The starting design is an 86-residue minibinder that rests helices 3 and 4 against a helical face of its target, a bacterial polymerase beta nucleotidyltransferase domain-containing protein.

Target sequence: MPPGIKERLHLLTPLFEEGVLLVYLFGSLLKSEISRDVDLAVLPAKEDLGSLREKVYEALDTLRIDLVNLKTASPLLRFEVIKTGVLIYKKDEGIENDFELNTIKEYRDTIHLRKMQAKMLEERINRWS

Starting design: MREELRRVAERYRPLLREELGSDALVDELFDLVLEAAESGTRAAEHRLYKRMANVADDDDQAARIIGIIEEIEASGPYRRQRRAAQ

Predicted structure:
Amino acid sequence: MPPGIKERLHLLTPLFEEGVLLVYLFGSLLKSEISRDVDLAVLPAKEDLGSLREKVYEALDTLRIDLVNLKTASPLLRFEVIKTGVLIYKKDEGIENDFELNTIKEYRDTIHLRKMQAKMLEERINRWS
Amino acid sequence: MREELRRVAERYRPLLREELGSDALVDELFDLVLEAAESGTRAAEHRLYKRMANVADDDDQAARIIGIIEEIEASGPYRRQRRAAQ
Repeated sequence: MPPGIKERLHLLTPLFEEGVLLVYLFGSLLKSEISRDVDLAVLPAKEDLGSLREKVYEALDTLRIDLVNLKTASPLLRFEVIKTGVLIYKKDEGIENDFELNTIKEYRDTIHLRKMQAKMLEERINRWS
Repeated sequence: MREELRRVAERYRPLLREELGSDALVDELFDLVLEAAESGTRAAEHRLYKRMANVADDDDQAARIIGIIEEIEASGPYRRQRRAAQ
């Protein structure tokens, strides 16, 4: 990880004020000594990130930035981001509330489905025995 | 009524206490349940669900805690309180 990168993240705020709804810092910066990349999860107002990646690289003077689009992320990744990440930008509290609530409920639904699938598989195995 | 909902929630204290290890944490979740029911707002519901996800040690425990709270949300008193808030 480039030295002082955490202290420089505030330089990104002007880039977020147009076209971005939420930004989280997450992943390796918070948990793993192995990864040297800065992980940012972005909820864009549009369907993609546009030129944001290039602007972030320029503002931070590094290519060791991983940008994740929260609109296309899996339910498991979204949940990990909101649970373990740090919200560093929000356009308003209503957007934060809606995104995180929907993420948690979607994640809960996937756990329920996975438990049902595991039970059905276990019943099939027992029938064969 | 708030008192009726609190009585329903208290039936689940032993299950939540086992997961959380703290009556103070159970009290905090019950307060958030009451607030969500009384206000009917997405903001209050967000605070409740975010807190449940955050107090859990892992994803399986988070699911168990949420499941217990959802039983309270399915109760008659909870649903009546939410309708009154609208």

Binder helix 3 runs along the target's Glu96 to Lys105, mixing salt bridges and hydrogen bonds with packing on Leu101 and Ile104, and also reaches Phe79. Helix 4 meets the target's Tyr107, Arg108 and Ile111. Every structure and effect described here is predicted, and none rests on binding measurements. Each round mutates the parent sequence, meaning the best design so far, and is judged against it.

## Round 1: Tyr49 and Lys50

What does Y49M + K50M do to helix 3? The binder's Tyr49 packs on the target's Leu101, Ile104 and Lys105, while Lys50 forms a salt bridge with Glu100.

The variant is a far poorer predicted binder, with no reliable placement on the target. Methionine supplies neither a broad ring nor a positive charge, and either loss could be responsible.

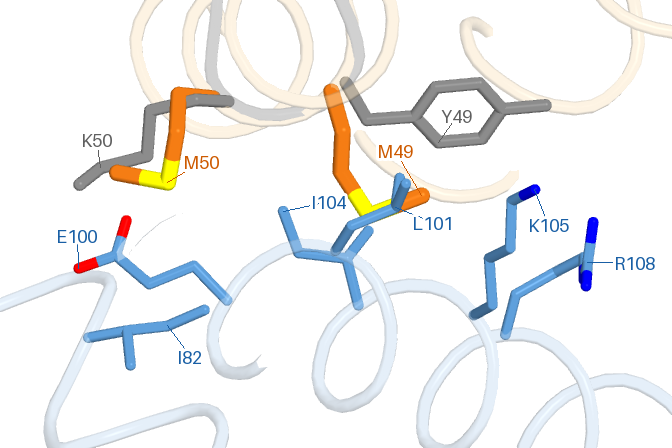
Y49M + K50M overlaid on the parent's pose near target Glu100, Leu101, Ile104 and Lys105, with old side chains gray, new ones orange and target residues blue. In every panel, a dashed line is a polar contact in that particular model; the description keeps to bonds found in a majority of the models.

## Round 2: Arg42 and Asp59

How does R42N + D59N fare? Arg42, in helix 3, pairs with the target's Asp98, hydrogen-bonds to Asn102 and packs on Leu101, but lies near the like charge of Lys105. Asp59, in helix 4, packs on and hydrogen-bonds to the target's Tyr107.

The pair is predicted to be harmless but no real gain, so the parent stays. Asn42 keeps only the Leu101 contact. Asn59 packs on Phe79 and hydrogen-bonds to Glu80, with a backbone hydrogen bond to Tyr107. Nearby contacts shift too: the binder's Tyr49 trades its Leu101 and Lys105 packing for a hydrogen bond to Arg108. Gains and losses may roughly cancel.

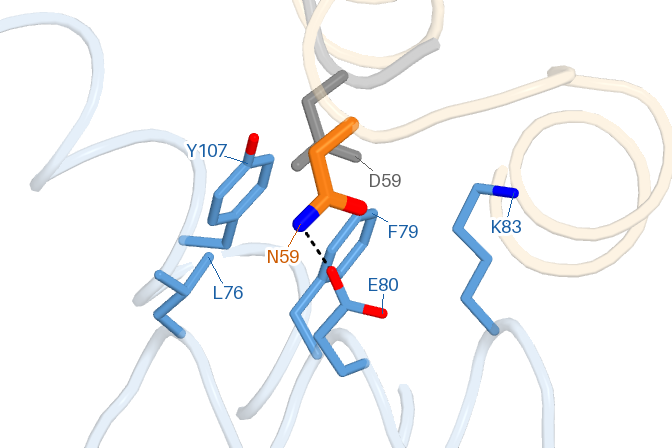
D59N beside target Phe79, Glu80, Lys83 and Tyr107.

## Round 3: Glu45 and Asp59

What follows from E45R + D59N? Glu45, in helix 3, packs on the target's Leu101 and forms a salt bridge with Lys105. Asp59 bonds to Tyr107.

These mutations are predicted to be very harmful, and the complex has no dependable pose. Since Asn59 is tolerated in round 2, suspicion falls on Arg45, which would set a positive charge against Lys105.

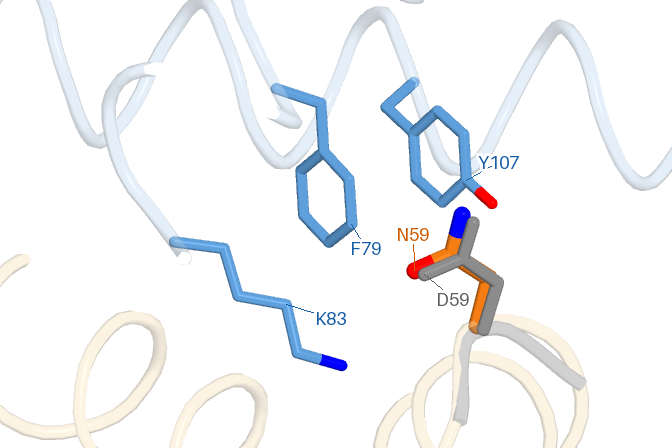
D59N laid onto the parent's pose, near target Phe79, Lys83 and Tyr107.

## Round 4: Glu45 and His46

What is the effect of E45Q + H46F? Glu45 is the partner of the target's Lys105. His46, also in helix 3, packs on the target's Glu96, Asn97 and Glu100 and hydrogen-bonds to the last two.

A much poorer predicted binder results, its position on the target uncertain. Glutamine removes the charge at 45, and phenylalanine puts a ring that cannot form those hydrogen bonds into a polar patch. Both may contribute.

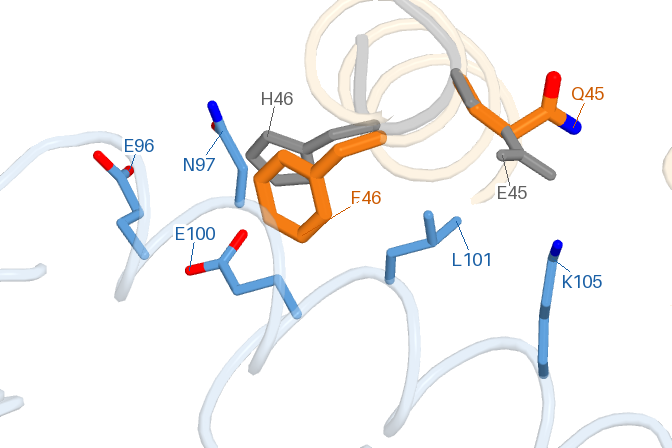
E45Q + H46F on the parent's pose, with target Glu96, Asn97, Glu100, Leu101 and Lys105.

## Round 5: Arg42 and Asp59

How does R42S + D59N compare with the parent? Arg42 reaches the target's Asp98, Leu101 and Asn102, and Asp59 contacts Tyr107.

This is a poorer predicted binder, and no trustworthy pose emerges. It differs from the round 2 variant only in having serine instead of asparagine at 42. Serine may be too small to preserve the Leu101 packing that arginine and asparagine share.

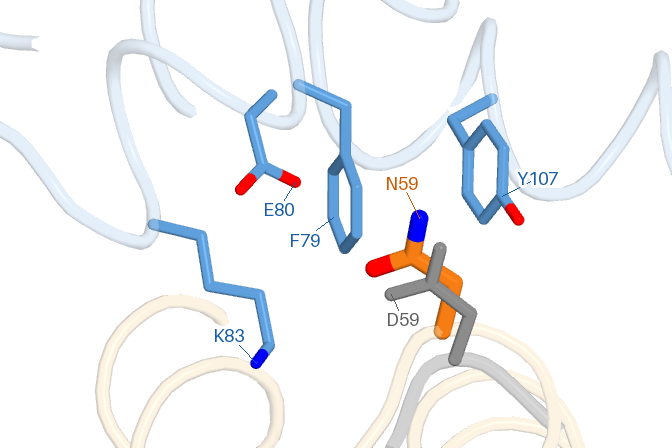
D59N with target Phe79, Glu80, Lys83 and Tyr107.

## Round 6: Lys50

What does K50L do alone? The lysine makes helix 3's salt bridge to the target's Glu100.

The mutation is predicted to be severely harmful, leaving the binding arrangement unresolved. Leucine, like the methionine of round 1, offers a carboxylate no partner, which suggests that the positive charge matters here.

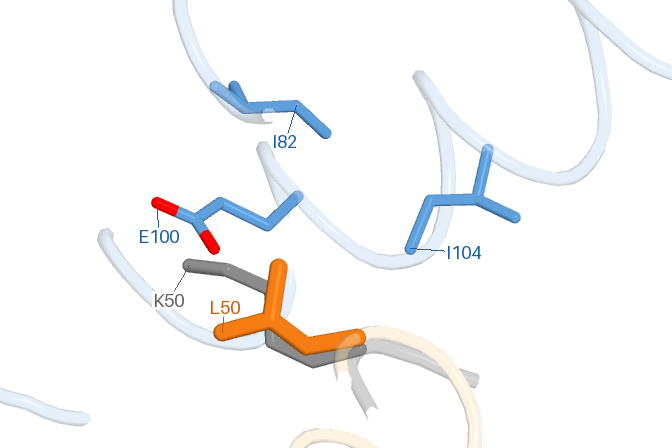
K50L near target Ile82, Glu100 and Ile104.

## Round 7: Tyr49

What about Y49F, which removes just a hydroxyl from the ring lying on the target's Leu101, Ile104 and Lys105?

It gives a far poorer predicted binder with no well-defined pose. The parent's packing contacts do not explain so large an effect. The hydrogen bond from Tyr49 to the target's Arg108 in round 2 hints that the hydroxyl has a use.

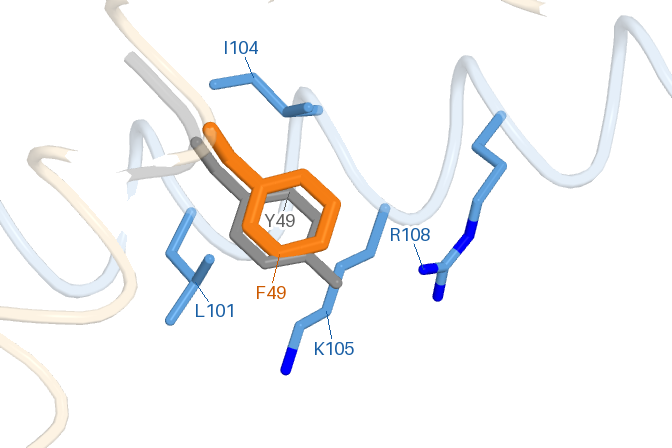
Y49F among target Leu101, Ile104, Lys105 and Arg108.

## Round 8: Glu45 and His46

How does helix 3 respond to E45F + H46N? Glu45 contacts the target's Leu101 and Lys105, and His46 hydrogen-bonds to Asn97 and Glu100.

The combination is predicted to be very harmful, and the binder cannot be placed with confidence. Asparagine can still form hydrogen bonds, whereas phenylalanine cannot form a salt bridge. That makes position 45 the likelier cause, though this round cannot separate the two.

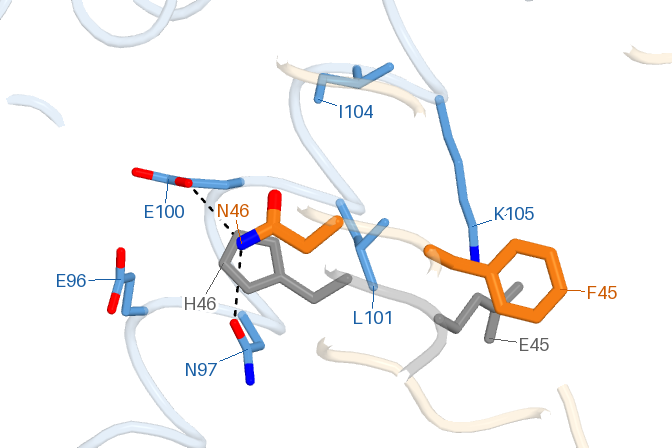
E45F + H46N beside target Glu96, Asn97, Glu100, Leu101 and Lys105.

## Round 9: Glu45 and Glu70

What happens with the charge reversals E45K + E70K? Glu45 pairs with the target's Lys105, and Glu70, in helix 4, with Arg108.

The variant is a much poorer predicted binder, lacking any settled pose. Each new lysine would face a positive target residue, probably turning attraction into repulsion.

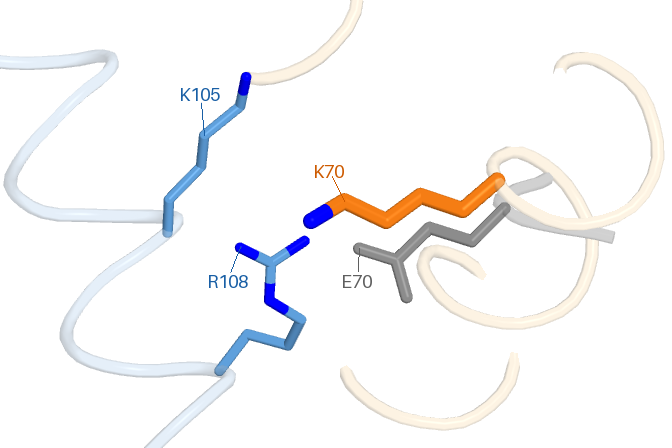
E70K superimposed on the parent's pose, with target Lys105 and Arg108.

## Round 10: Asn54

What does N54L change? Asn54, in helix 3, only grazes the target's Lys83.

The mutation is predicted to be helpful, and Leu54 enters the parent sequence. It packs on Lys83. A lysine has a long hydrocarbon stem beneath its charge, which plausibly suits leucine. Leucine also favors a helix more than asparagine does.

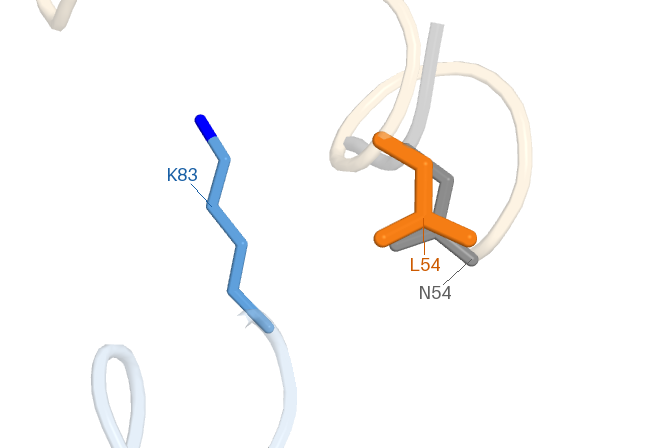
N54L next to target Lys83.

## Round 11: Glu70

How does E70L fare on helix 4? In the current parent, Glu70 both packs on the target's Arg108 and forms a salt bridge with it.

A far poorer predicted binder comes out, with no credible pose. Leucine could pack on an arginine's stem but cannot answer its charge. Together with round 9, this points to a need for an acid at 70.

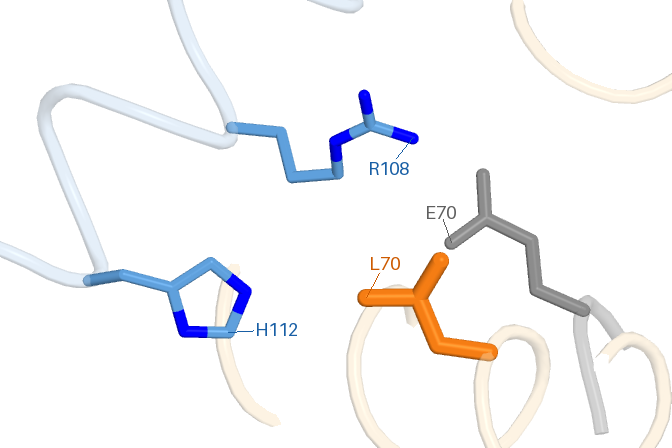
E70L near target Arg108 and His112.

## Round 12: His46 and Ile66

What comes of H46N + I66F? His46 hydrogen-bonds to the target's Asn97 and Glu100 and packs on them, as well as on Glu96 and Leu101. Ile66, in helix 4, packs only on the target's Arg108.

This is a better predicted binder, and both mutations are carried forward. Asn46 keeps the hydrogen bonds and adds one to the backbone of Leu101, though it no longer packs on Glu96 or Glu100. Phe66 spreads across Ile104, Tyr107, Arg108 and Ile111. The binder's Tyr49 gains a hydrogen bond to Arg108, while Glu70 stops packing on it. A compact polar group and a broad ring each seem suited to their sites, but their shares of the gain are unknown.

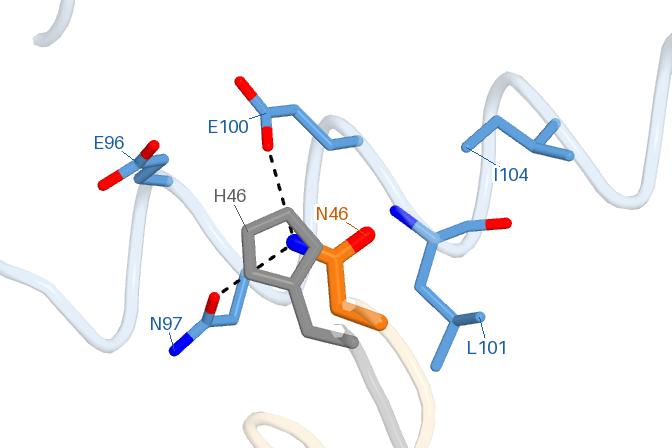
H46N with target Glu96, Asn97, Glu100, Leu101 and Ile104.

## Round 13: Glu45

With Asn46 in the parent, what does E45F do alone? Glu45 still packs on the target's Leu101 and pairs with Lys105.

It is predicted to be highly harmful, and the pose becomes unreliable. A ring apparently cannot make up for the lost salt bridge. This also supports position 45 as the source of trouble in round 8.

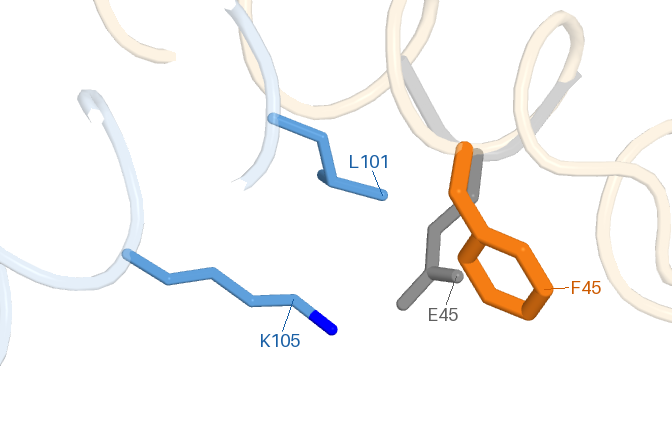
E45F laid onto the parent's pose beside target Leu101 and Lys105.

## Round 14: Arg42 and Asp59

What is the result of R42N + D59I? Arg42 retains its contacts around the target's Asp98. Asp59 hydrogen-bonds to the target's Tyr107 and packs on both Tyr107 and Ile111.

The design is a much poorer predicted binder, without a convincing placement. Isoleucine's side chain cannot hydrogen-bond, making it a plausible cause. Asn42 is not cleared, however, since round 2 pairs it with Asn59 in a different parent.

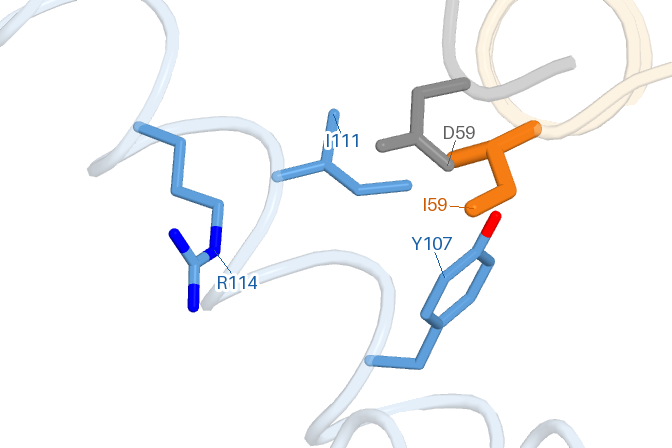
D59I near target Tyr107, Ile111 and Arg114.

## Round 15: Ala37 and Phe66

How does A37G + F66L turn out? Ala37, in helix 2, has no persistent contact with the target, whereas Phe66 covers the target's Ile104, Tyr107, Arg108 and Ile111.

The pair is predicted to be very harmful, with no clear binding pose. Leucine may cover too little of that patch, and glycine may loosen helix 2.

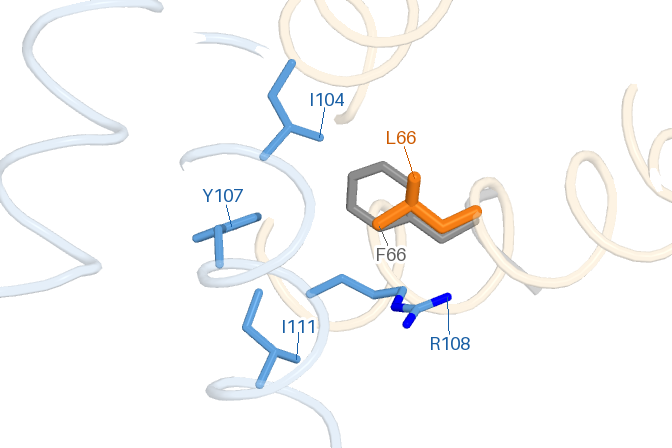
F66L against target Ile104, Tyr107, Arg108 and Ile111.

## Round 16: Ala56 and Ala62

What does A56G + A62L bring? Ala56, in the loop between helices 3 and 4, makes a backbone hydrogen bond with the target's Lys83. Ala62, in helix 4, just brushes the target's Tyr107 and Ile111.

The mutations are predicted to be helpful, and both join the parent sequence. Gly56 keeps the backbone bond, and Leu62 packs on Phe79 and Tyr107. The binder's Glu70 resumes packing on Arg108, while Asp59 stops packing on Tyr107. Leucine probably fills space beside the target's aromatic rings, and glycine may ease the turn, but neither is tested alone.

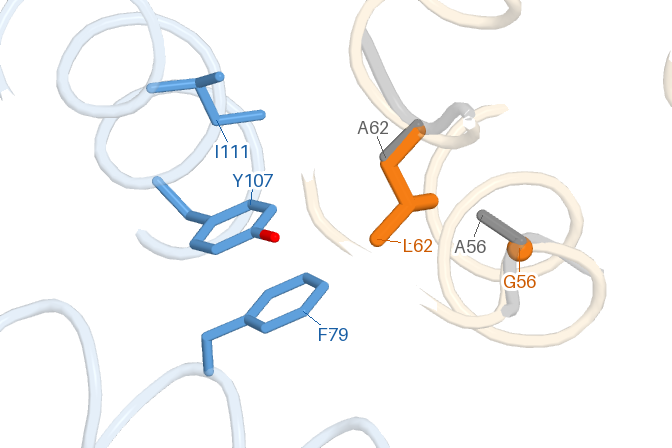
A56G + A62L with target Phe79, Tyr107 and Ile111.

## Round 17: Tyr49 and Glu73

Where does Y49M + E73I lead? Tyr49 packs on the target's Leu101, Ile104 and Lys105 and hydrogen-bonds to Arg108. Glu73, in helix 4, makes no lasting target contact.

The variant is a far poorer predicted binder. Met49 still packs on Leu101 and Ile104 but loses Lys105 and Arg108, and Ile73 gains no steady contact. Hydrogen bonds from the binder's Arg42 to Asn102 and from Asn46 to the Leu101 backbone also vanish. Losing the tyrosine is the likelier cause, in line with round 7.

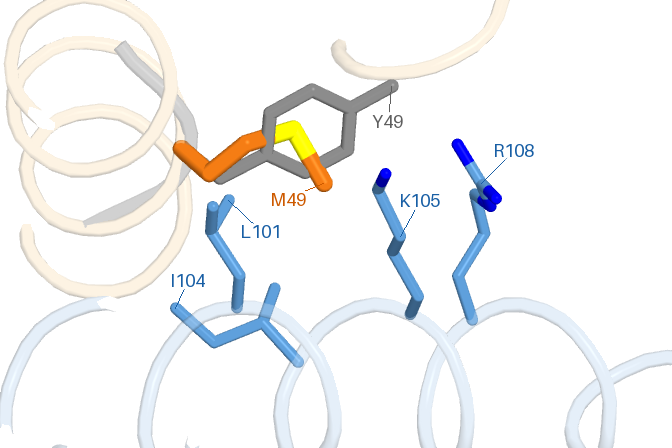
Y49M among target Leu101, Ile104, Lys105 and Arg108.

## Round 18: Glu45 and Tyr49

What is the effect of E45K + Y49E? Both original residues touch the target's Leu101 and Lys105, and Tyr49 also reaches Ile104 and Arg108.

The combination is predicted to be strongly harmful. Lys45 keeps only Leu101, and Glu49 packs on Leu101 and Ile104 without pairing with Lys105 or Arg108. The same Arg42 and Asn46 hydrogen bonds disappear as in round 17, and Phe66 leaves the target's Tyr107. Moving the acid one helical turn appears to replace neither the salt bridge nor the ring.

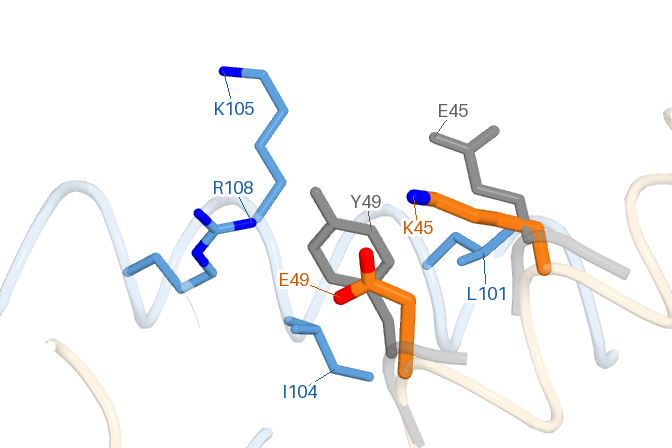
E45K + Y49E beside target Leu101, Ile104, Lys105 and Arg108.

## Round 19: Asp59 and Phe66

How does helix 4 respond to D59S + F66L? Asp59 hydrogen-bonds to the target's Tyr107, packs on Ile111 and now forms a salt bridge with Arg114. Phe66 spans the patch from Ile104 to Ile111.

This is a much poorer predicted binder, and its pose is uncertain. Serine gives up the charge facing Arg114, and leucine gives up the ring. Both Leu66 variants fare badly, but each carries a second mutation.

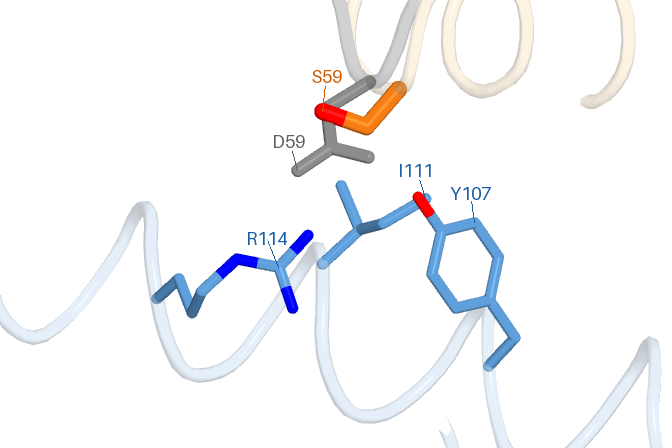
D59S near target Tyr107, Ile111 and Arg114.

## What the predictions favor

The best design is that of round 16, carrying H46N + N54L + A56G + A62L + I66F. It is a far better predicted binder than the start, and its interface is modelled with confidence.

Final design: MREELRRVAERYRPLLREELGSDALVDELFDLVLEAAESGTRAAENRLYKRMALVGDDDDQLARIFGIIEEIEASGPYRRQRRAAQ

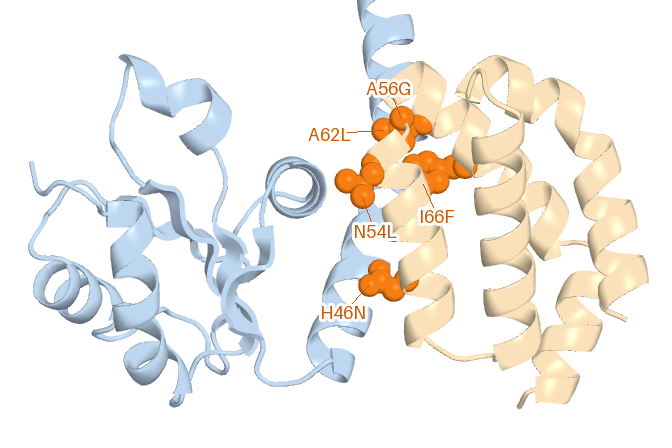
The final complex, with the target pale blue, the binder pale orange and side chains that differ from the start as orange spheres.

The predictions favor keeping complementary charges: binder Glu45 facing target Lys105, Lys50 facing Glu96 and Glu100, and Glu70 facing Arg108. A hydrophobic replacement at any of these positions is enough for a large predicted loss. Position 49 favors tyrosine, with its ring on Leu101 and Ile104 and its hydroxyl available to Arg108.

The predicted gains accompany larger hydrophobic side chains where contact is sparse: Leu54 on the target's Lys83, Leu62 on Phe79 and Tyr107, and Phe66 across Ile104, Tyr107, Arg108 and Ile111. Only Leu54 is shown to help by itself. Polar side chains appear to suit the remaining sites, with binder Asn46 at target Asn97 and Glu100, Arg42 at Asp98, and Asp59 at Tyr107 and Arg114, although one variant tolerates asparagine at both 42 and 59.

Above all, the predictions argue against removing or reversing the charges at binder positions 45, 50 and 70, or replacing Tyr49, even with phenylalanine. Less directly, they disfavor shrinking Phe66, putting serine at 42, and placing a purely hydrophobic side chain at 46 or 59.